Scientist: The target is a bacterial ASCH domain-containing protein: MKGLIIKPNWADLILSGKKTWEIRGSNTKIRGTIALIKSGTGMIFGTAVLTKSFHVTQTALDQGFRNHRIPETVEITYEKPHVWELTAVKRFEEPIPYTHPKGAVIWVNLPDELF
The starting minibinder is: SSSSSFSDFSPEERKELKEKAEAFLENKKEYEELKEILEKNGPNEEDVDKYELLKETLDDMMGDKKFRKFLPLYLKEKGLSLQ

Colleague: All structures and binding effects here are computed predictions, not experimental findings.

Scientist: What does L53M do in the binder's second helix?

Colleague: This variant is expected to be a stronger binder than the start, so the change is kept. Leu53 rests against the target's Lys2 and Trp107. Methionine retains both and reaches Val108 and Asn109, suggesting that a longer, flexible hydrophobic chain fits these strands better. Binder Glu56 also gains a hydrogen bond to the backbone of target Lys29.

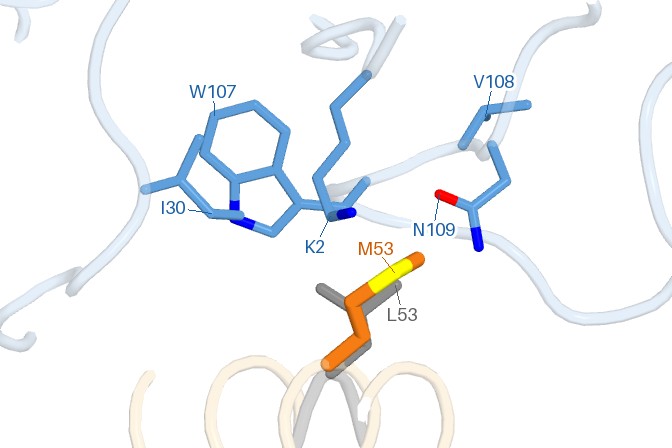
L53M, with the old side chain gray, the new one orange, and target Lys2, Trp107, Val108 and Asn109 among the residues in blue. Each close-up shows one of several predicted models, with close polar atoms joined by dashes; a bond that most other predictions lack is treated as absent in the text.

Scientist: And T57W, one turn along?

Colleague: It is expected to be a much weaker binder than the best design so far, so Thr57 stays. Threonine sits against target Ile106, whereas with tryptophan the binder cannot be placed reliably. The large ring may simply lack room.

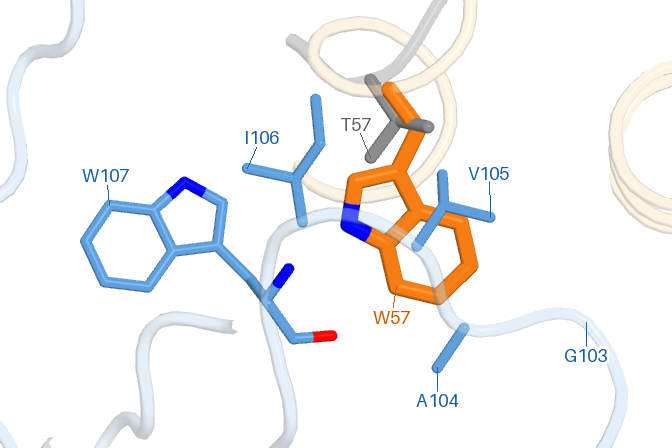
T57W beside the target stretch from Gly103 to Trp107.

Scientist: What about L38I in the first helix?

Colleague: Predicted binding is about the same, and Leu38 remains. Neither of these similar hydrophobic residues makes lasting contact with the target.

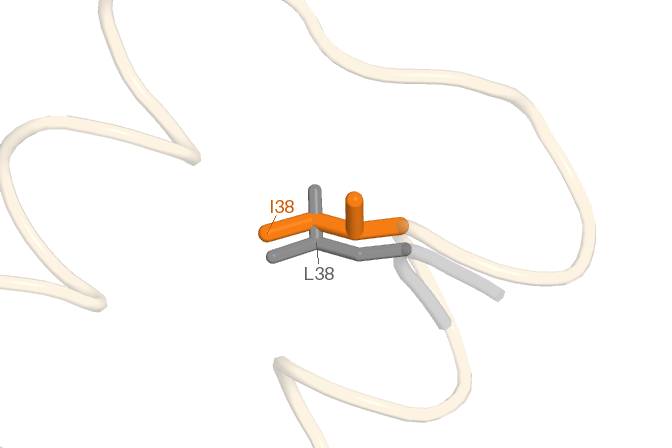
L38I, with no target residue close enough to show.

Scientist: How does D59T fare in the second helix?

Colleague: A weaker binder is expected, so Asp59 stays. Both residues only graze target Ser26. Binder Asp60 gains contacts with target Gly25 and Ser26, while binder Met53 loses touch with target Val108. These mixed shifts don't clearly explain the decline.

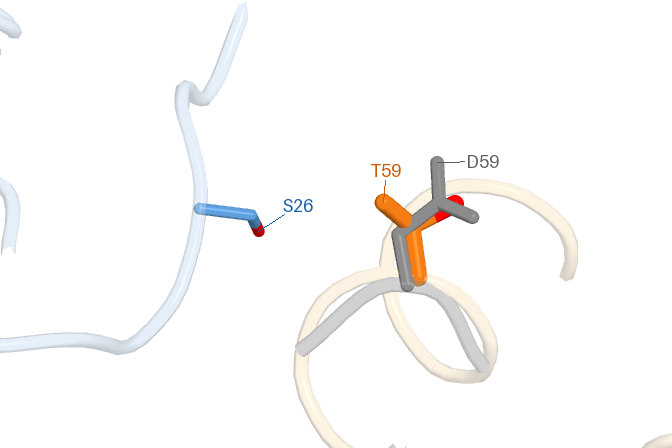
D59T near target Ser26.

Scientist: What happens next door with D60Y?

Colleague: That variant is expected to be a far weaker binder and is dropped. Asp60 hydrogen-bonds to the backbone of target Gly25 and lies against Ile106. Tyrosine touches more of the target, including Arg24 and Val105, and hydrogen-bonds to Tyr78, but gives up the Gly25 bond. Binder Glu56 and Thr57 also lose their respective contacts with target Lys29 and Ile106. The ring probably wins its extra contacts by disturbing the surrounding fit.

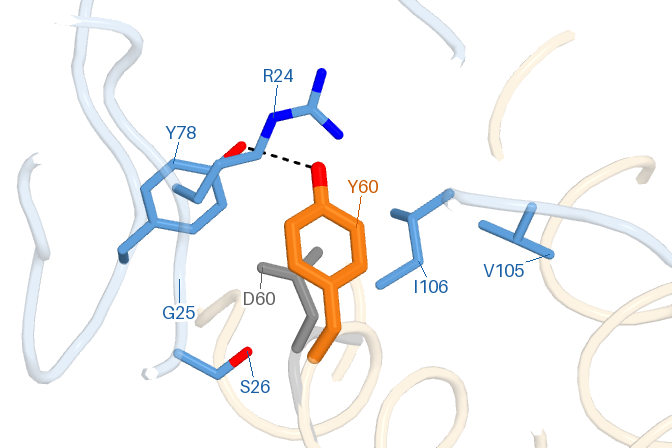
D60Y among target Arg24, Gly25, Ser26, Tyr78, Val105 and Ile106.

Scientist: And K65N, in the third helix?

Colleague: It is expected to be a weaker binder, so Lys65 remains. Lysine forms a backbone-to-backbone hydrogen bond with target Thr77 and leans on Thr77 and Glu79. Asparagine keeps that bond and the Glu79 contact, and adds a hydrogen bond to Thr77's backbone. However, binder positions 65 and 66 both stop packing against Thr77. That may outweigh the gains, which include a salt bridge from binder Glu52 to target Lys29.

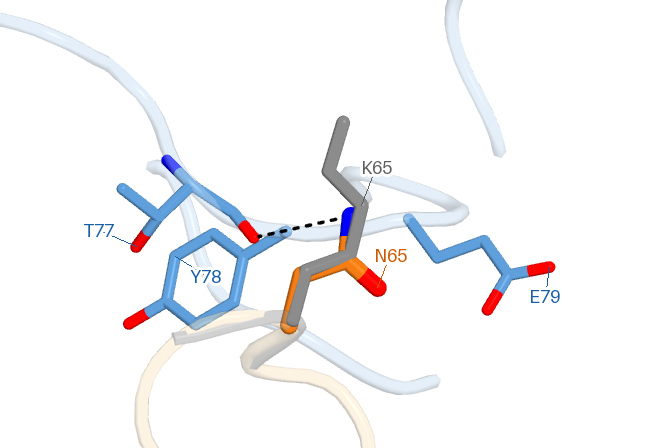
K65N beside target Thr77, Tyr78 and Glu79.

Scientist: What does K20L do in the first helix?

Colleague: It is expected to make a stronger binder, and joins L53M in the best design so far. Lys20 has no stable target contact, while leucine brushes target Val105, plausibly a better neighbour for that hydrophobic side chain. Binder Asp60 also gains a hydrogen bond to target Ser26's backbone, although binder Met53 loses target Val108 and binder Lys66 loses its salt bridge to target Glu75.

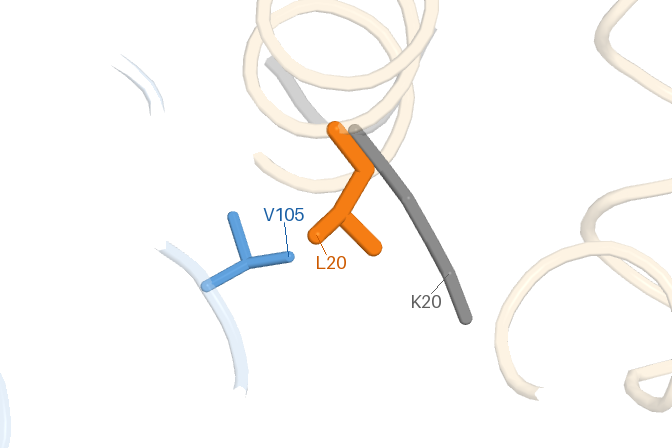
K20L near target Val105.

Scientist: What about reversing a charge in that helix with E30K?

Colleague: Expected binding is essentially unchanged, so Glu30 stays. Glutamate has no consistent partner on the target, while lysine hydrogen-bonds to the backbone of target Lys102. That bond may gain little over bonding to water.

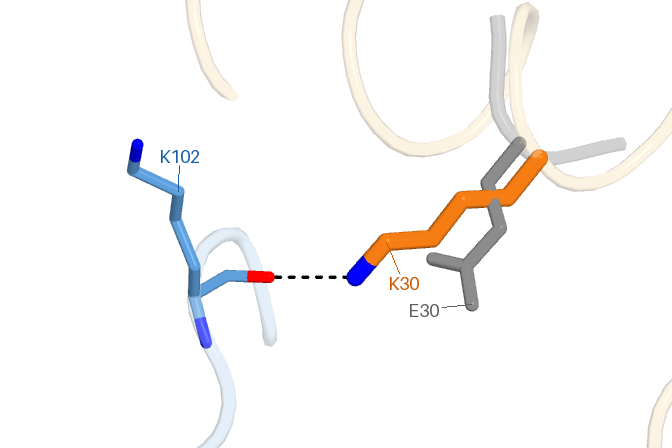
E30K near target Lys102.

Scientist: Returning to position 53, how does M53E do?

Colleague: A much weaker binder is expected, and Met53 is retained. Glutamate forms a salt bridge with target Lys2 but gives up methionine's packing against Lys2, Trp107 and Asn109. Binder Asp49 loses its own bridge to that lysine, and binder Glu56 loses its bond to target Lys29. The variant seems to trade one salt bridge for another while sacrificing hydrophobic contact.

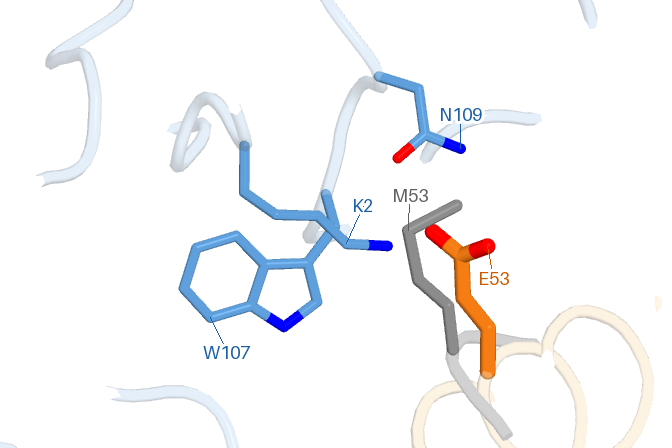
M53E with target Lys2, Trp107 and Asn109.

Scientist: And K15A, in the first helix?

Colleague: It is expected to be an equally good binder, and the change isn't adopted. Neither lysine nor alanine steadily engages the target here.

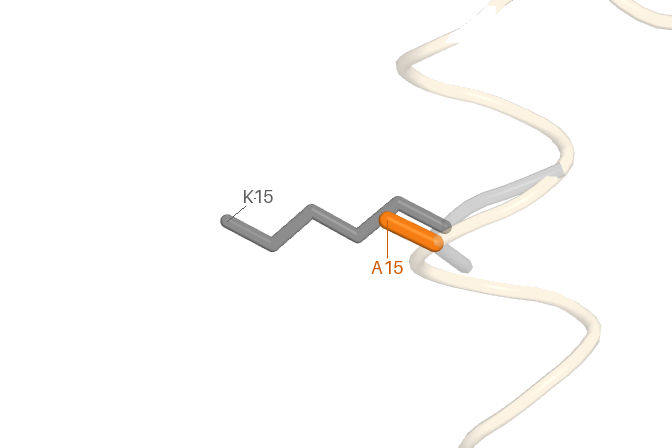
K15A, with no target residue near enough to draw.

Scientist: What comes of E46K in the second helix?

Colleague: This variant is expected to be a stronger binder and becomes the best design so far. Neither residue has a persistent target contact, so contacts don't explain the gain. The charge reversal might alter longer-range electrostatics or the binder's own helix.

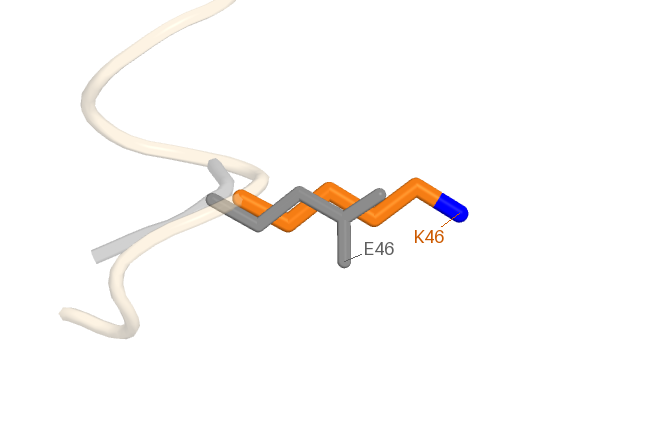
E46K, with no target residue within drawing range.

Scientist: What if position 20 is shortened with L20A?

Colleague: The result is expected to be a weaker binder, so Leu20 stays. Alanine loses the light touch on target Val105. Since leucine outperforms both lysine and alanine, this position seems to need hydrophobic character and reach together.

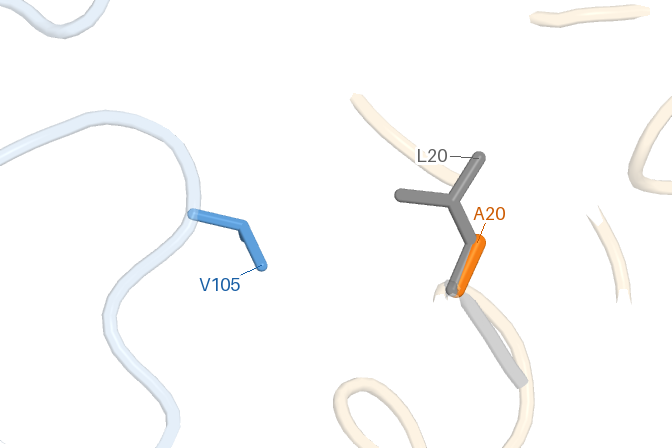
L20A near target Val105.

Scientist: How about R68H in the third helix?

Colleague: That is expected to be a weaker binder, and Arg68 remains. Arginine lightly touches target Glu79, whereas histidine makes no stable contact. Binder Lys66 also loses its packing against target Thr77, though binder Lys65 picks up target Tyr78. A long, positive side chain may suit acidic Glu79 better than a shorter, mostly neutral one.

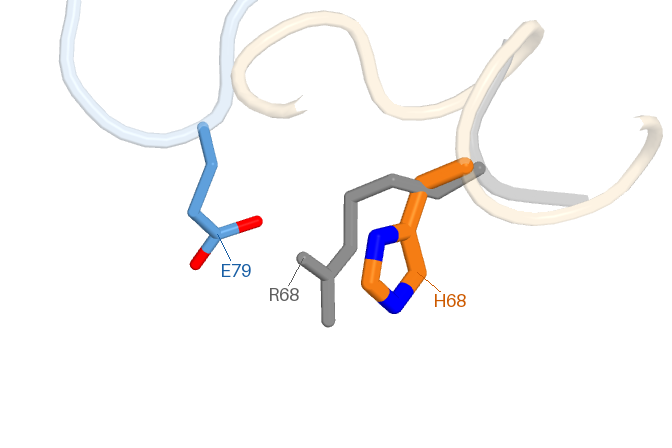
R68H near target Glu79.

Scientist: And I37R, in the first helix?

Colleague: Predicted binding stays about level, and Ile37 is kept. Despite their different chemistry, neither residue holds a contact with the target.

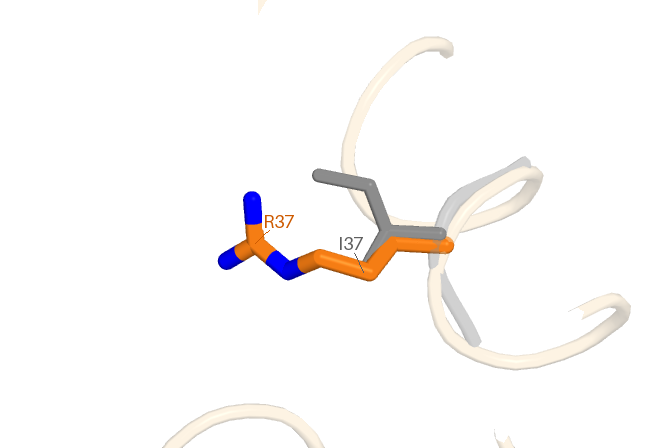
I37R, with no target residue close enough to appear.

Scientist: What does D60N do?

Colleague: It is expected to be a comparable binder, so Asp60 stays. Aspartate now hydrogen-bonds to the backbones of target Gly25 and Ser26. Asparagine loses Gly25 but still bonds to Ser26 and rests against Ile106. Taken with the tyrosine variant, this suggests that compact size and hydrogen bonding matter more here than negative charge.

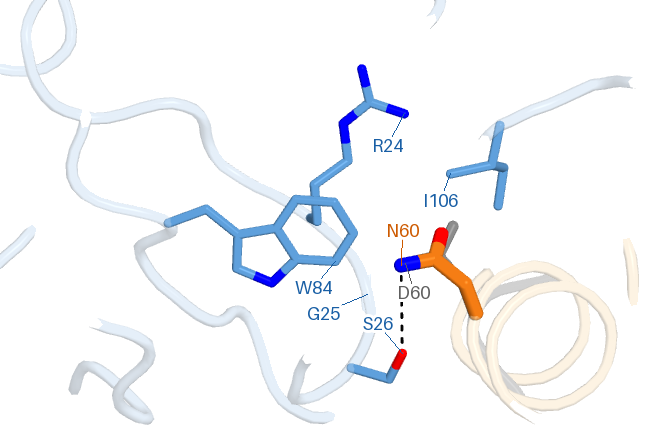
D60N among target Arg24, Gly25, Ser26, Trp84 and Ile106.

Scientist: How does K65I compare?

Colleague: A binder of similar strength is expected, and Lys65 remains. Isoleucine keeps the backbone bond to target Thr77 and the contact with Glu79, though it no longer packs against Thr77. Neither the positive charge nor that packing seems essential. Isoleucine's hydrocarbon may stand in for lysine's in a way that polar asparagine cannot.

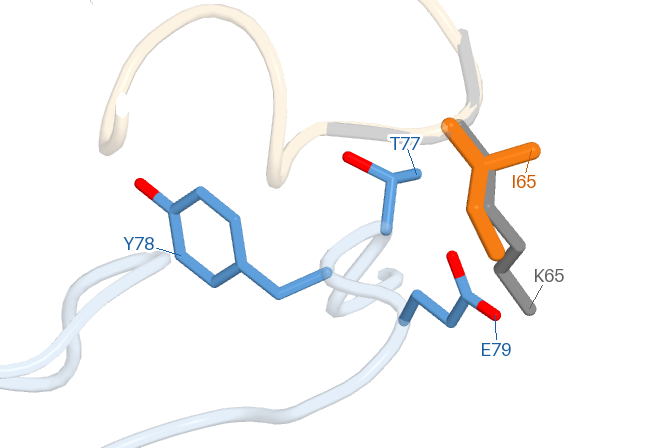
K65I beside target Thr77, Tyr78 and Glu79.

Scientist: And K65G?

Colleague: It is expected to be a weaker binder and is set aside. The backbone bond to target Thr77 survives, but packing against both Thr77 and Glu79 disappears. Glycine may also loosen the helix.

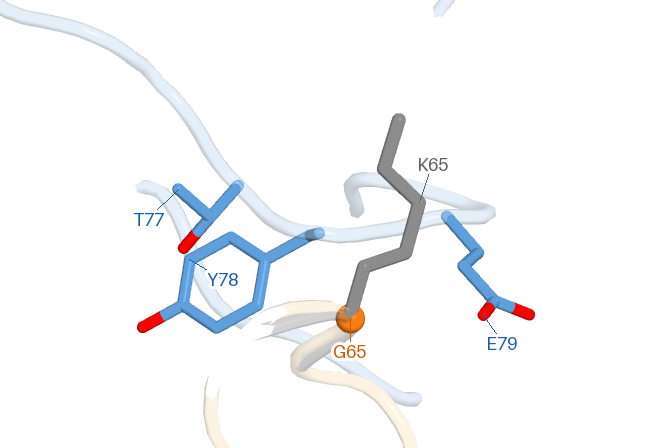
K65G beside target Thr77, Tyr78 and Glu79.

Scientist: Which design is best overall?

Colleague: The one carrying L53M, K20L and E46K. It is expected to be a much stronger binder than the start, and its interface is predicted with confidence: SSSSSFSDFSPEERKELKELAEAFLENKKEYEELKEILEKNGPNEKDVDKYEMLKETLDDMMGDKKFRKFLPLYLKEKGLSLQ

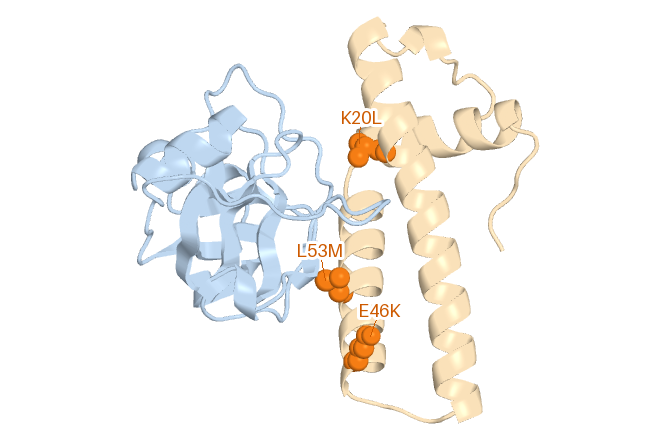
The final complex, with the target pale blue, the binder pale orange and the changed side chains as orange spheres.

Scientist: So what does this target want from a binder?

Colleague: The predictions favor a closely fitted second helix. That means a flexible hydrophobic residue at 53 against target Lys2, Trp107 and Asn109, a modest side chain at 57 against target Ile106, and a compact hydrogen-bonding residue at 60 for the target's Gly25 and Ser26 loop. Binder Asp49 pairs with target Lys2, binder Glu56 bonds to target Thr28 and Lys29, and binder Met61 covers target Val105, though no variant changes those three.

Binder residues 63 to 66 hold the target loop from Thr77 to Glu79, partly through backbone bonds. There the predictions favor a substantial hydrocarbon portion at 65, as in lysine or isoleucine, and arginine over histidine at 68. In the first helix, Glu16, Glu26 and Asn27 meet target Lys7, Lys102 and Gly103, and leucine is preferred at 20. Binder Lys46 and Asp59 are also favored, for unclear reasons.

The predictions argue against bulky rings at 57 or 60, a negative charge at 53, alanine at 20, and glycine or asparagine at 65.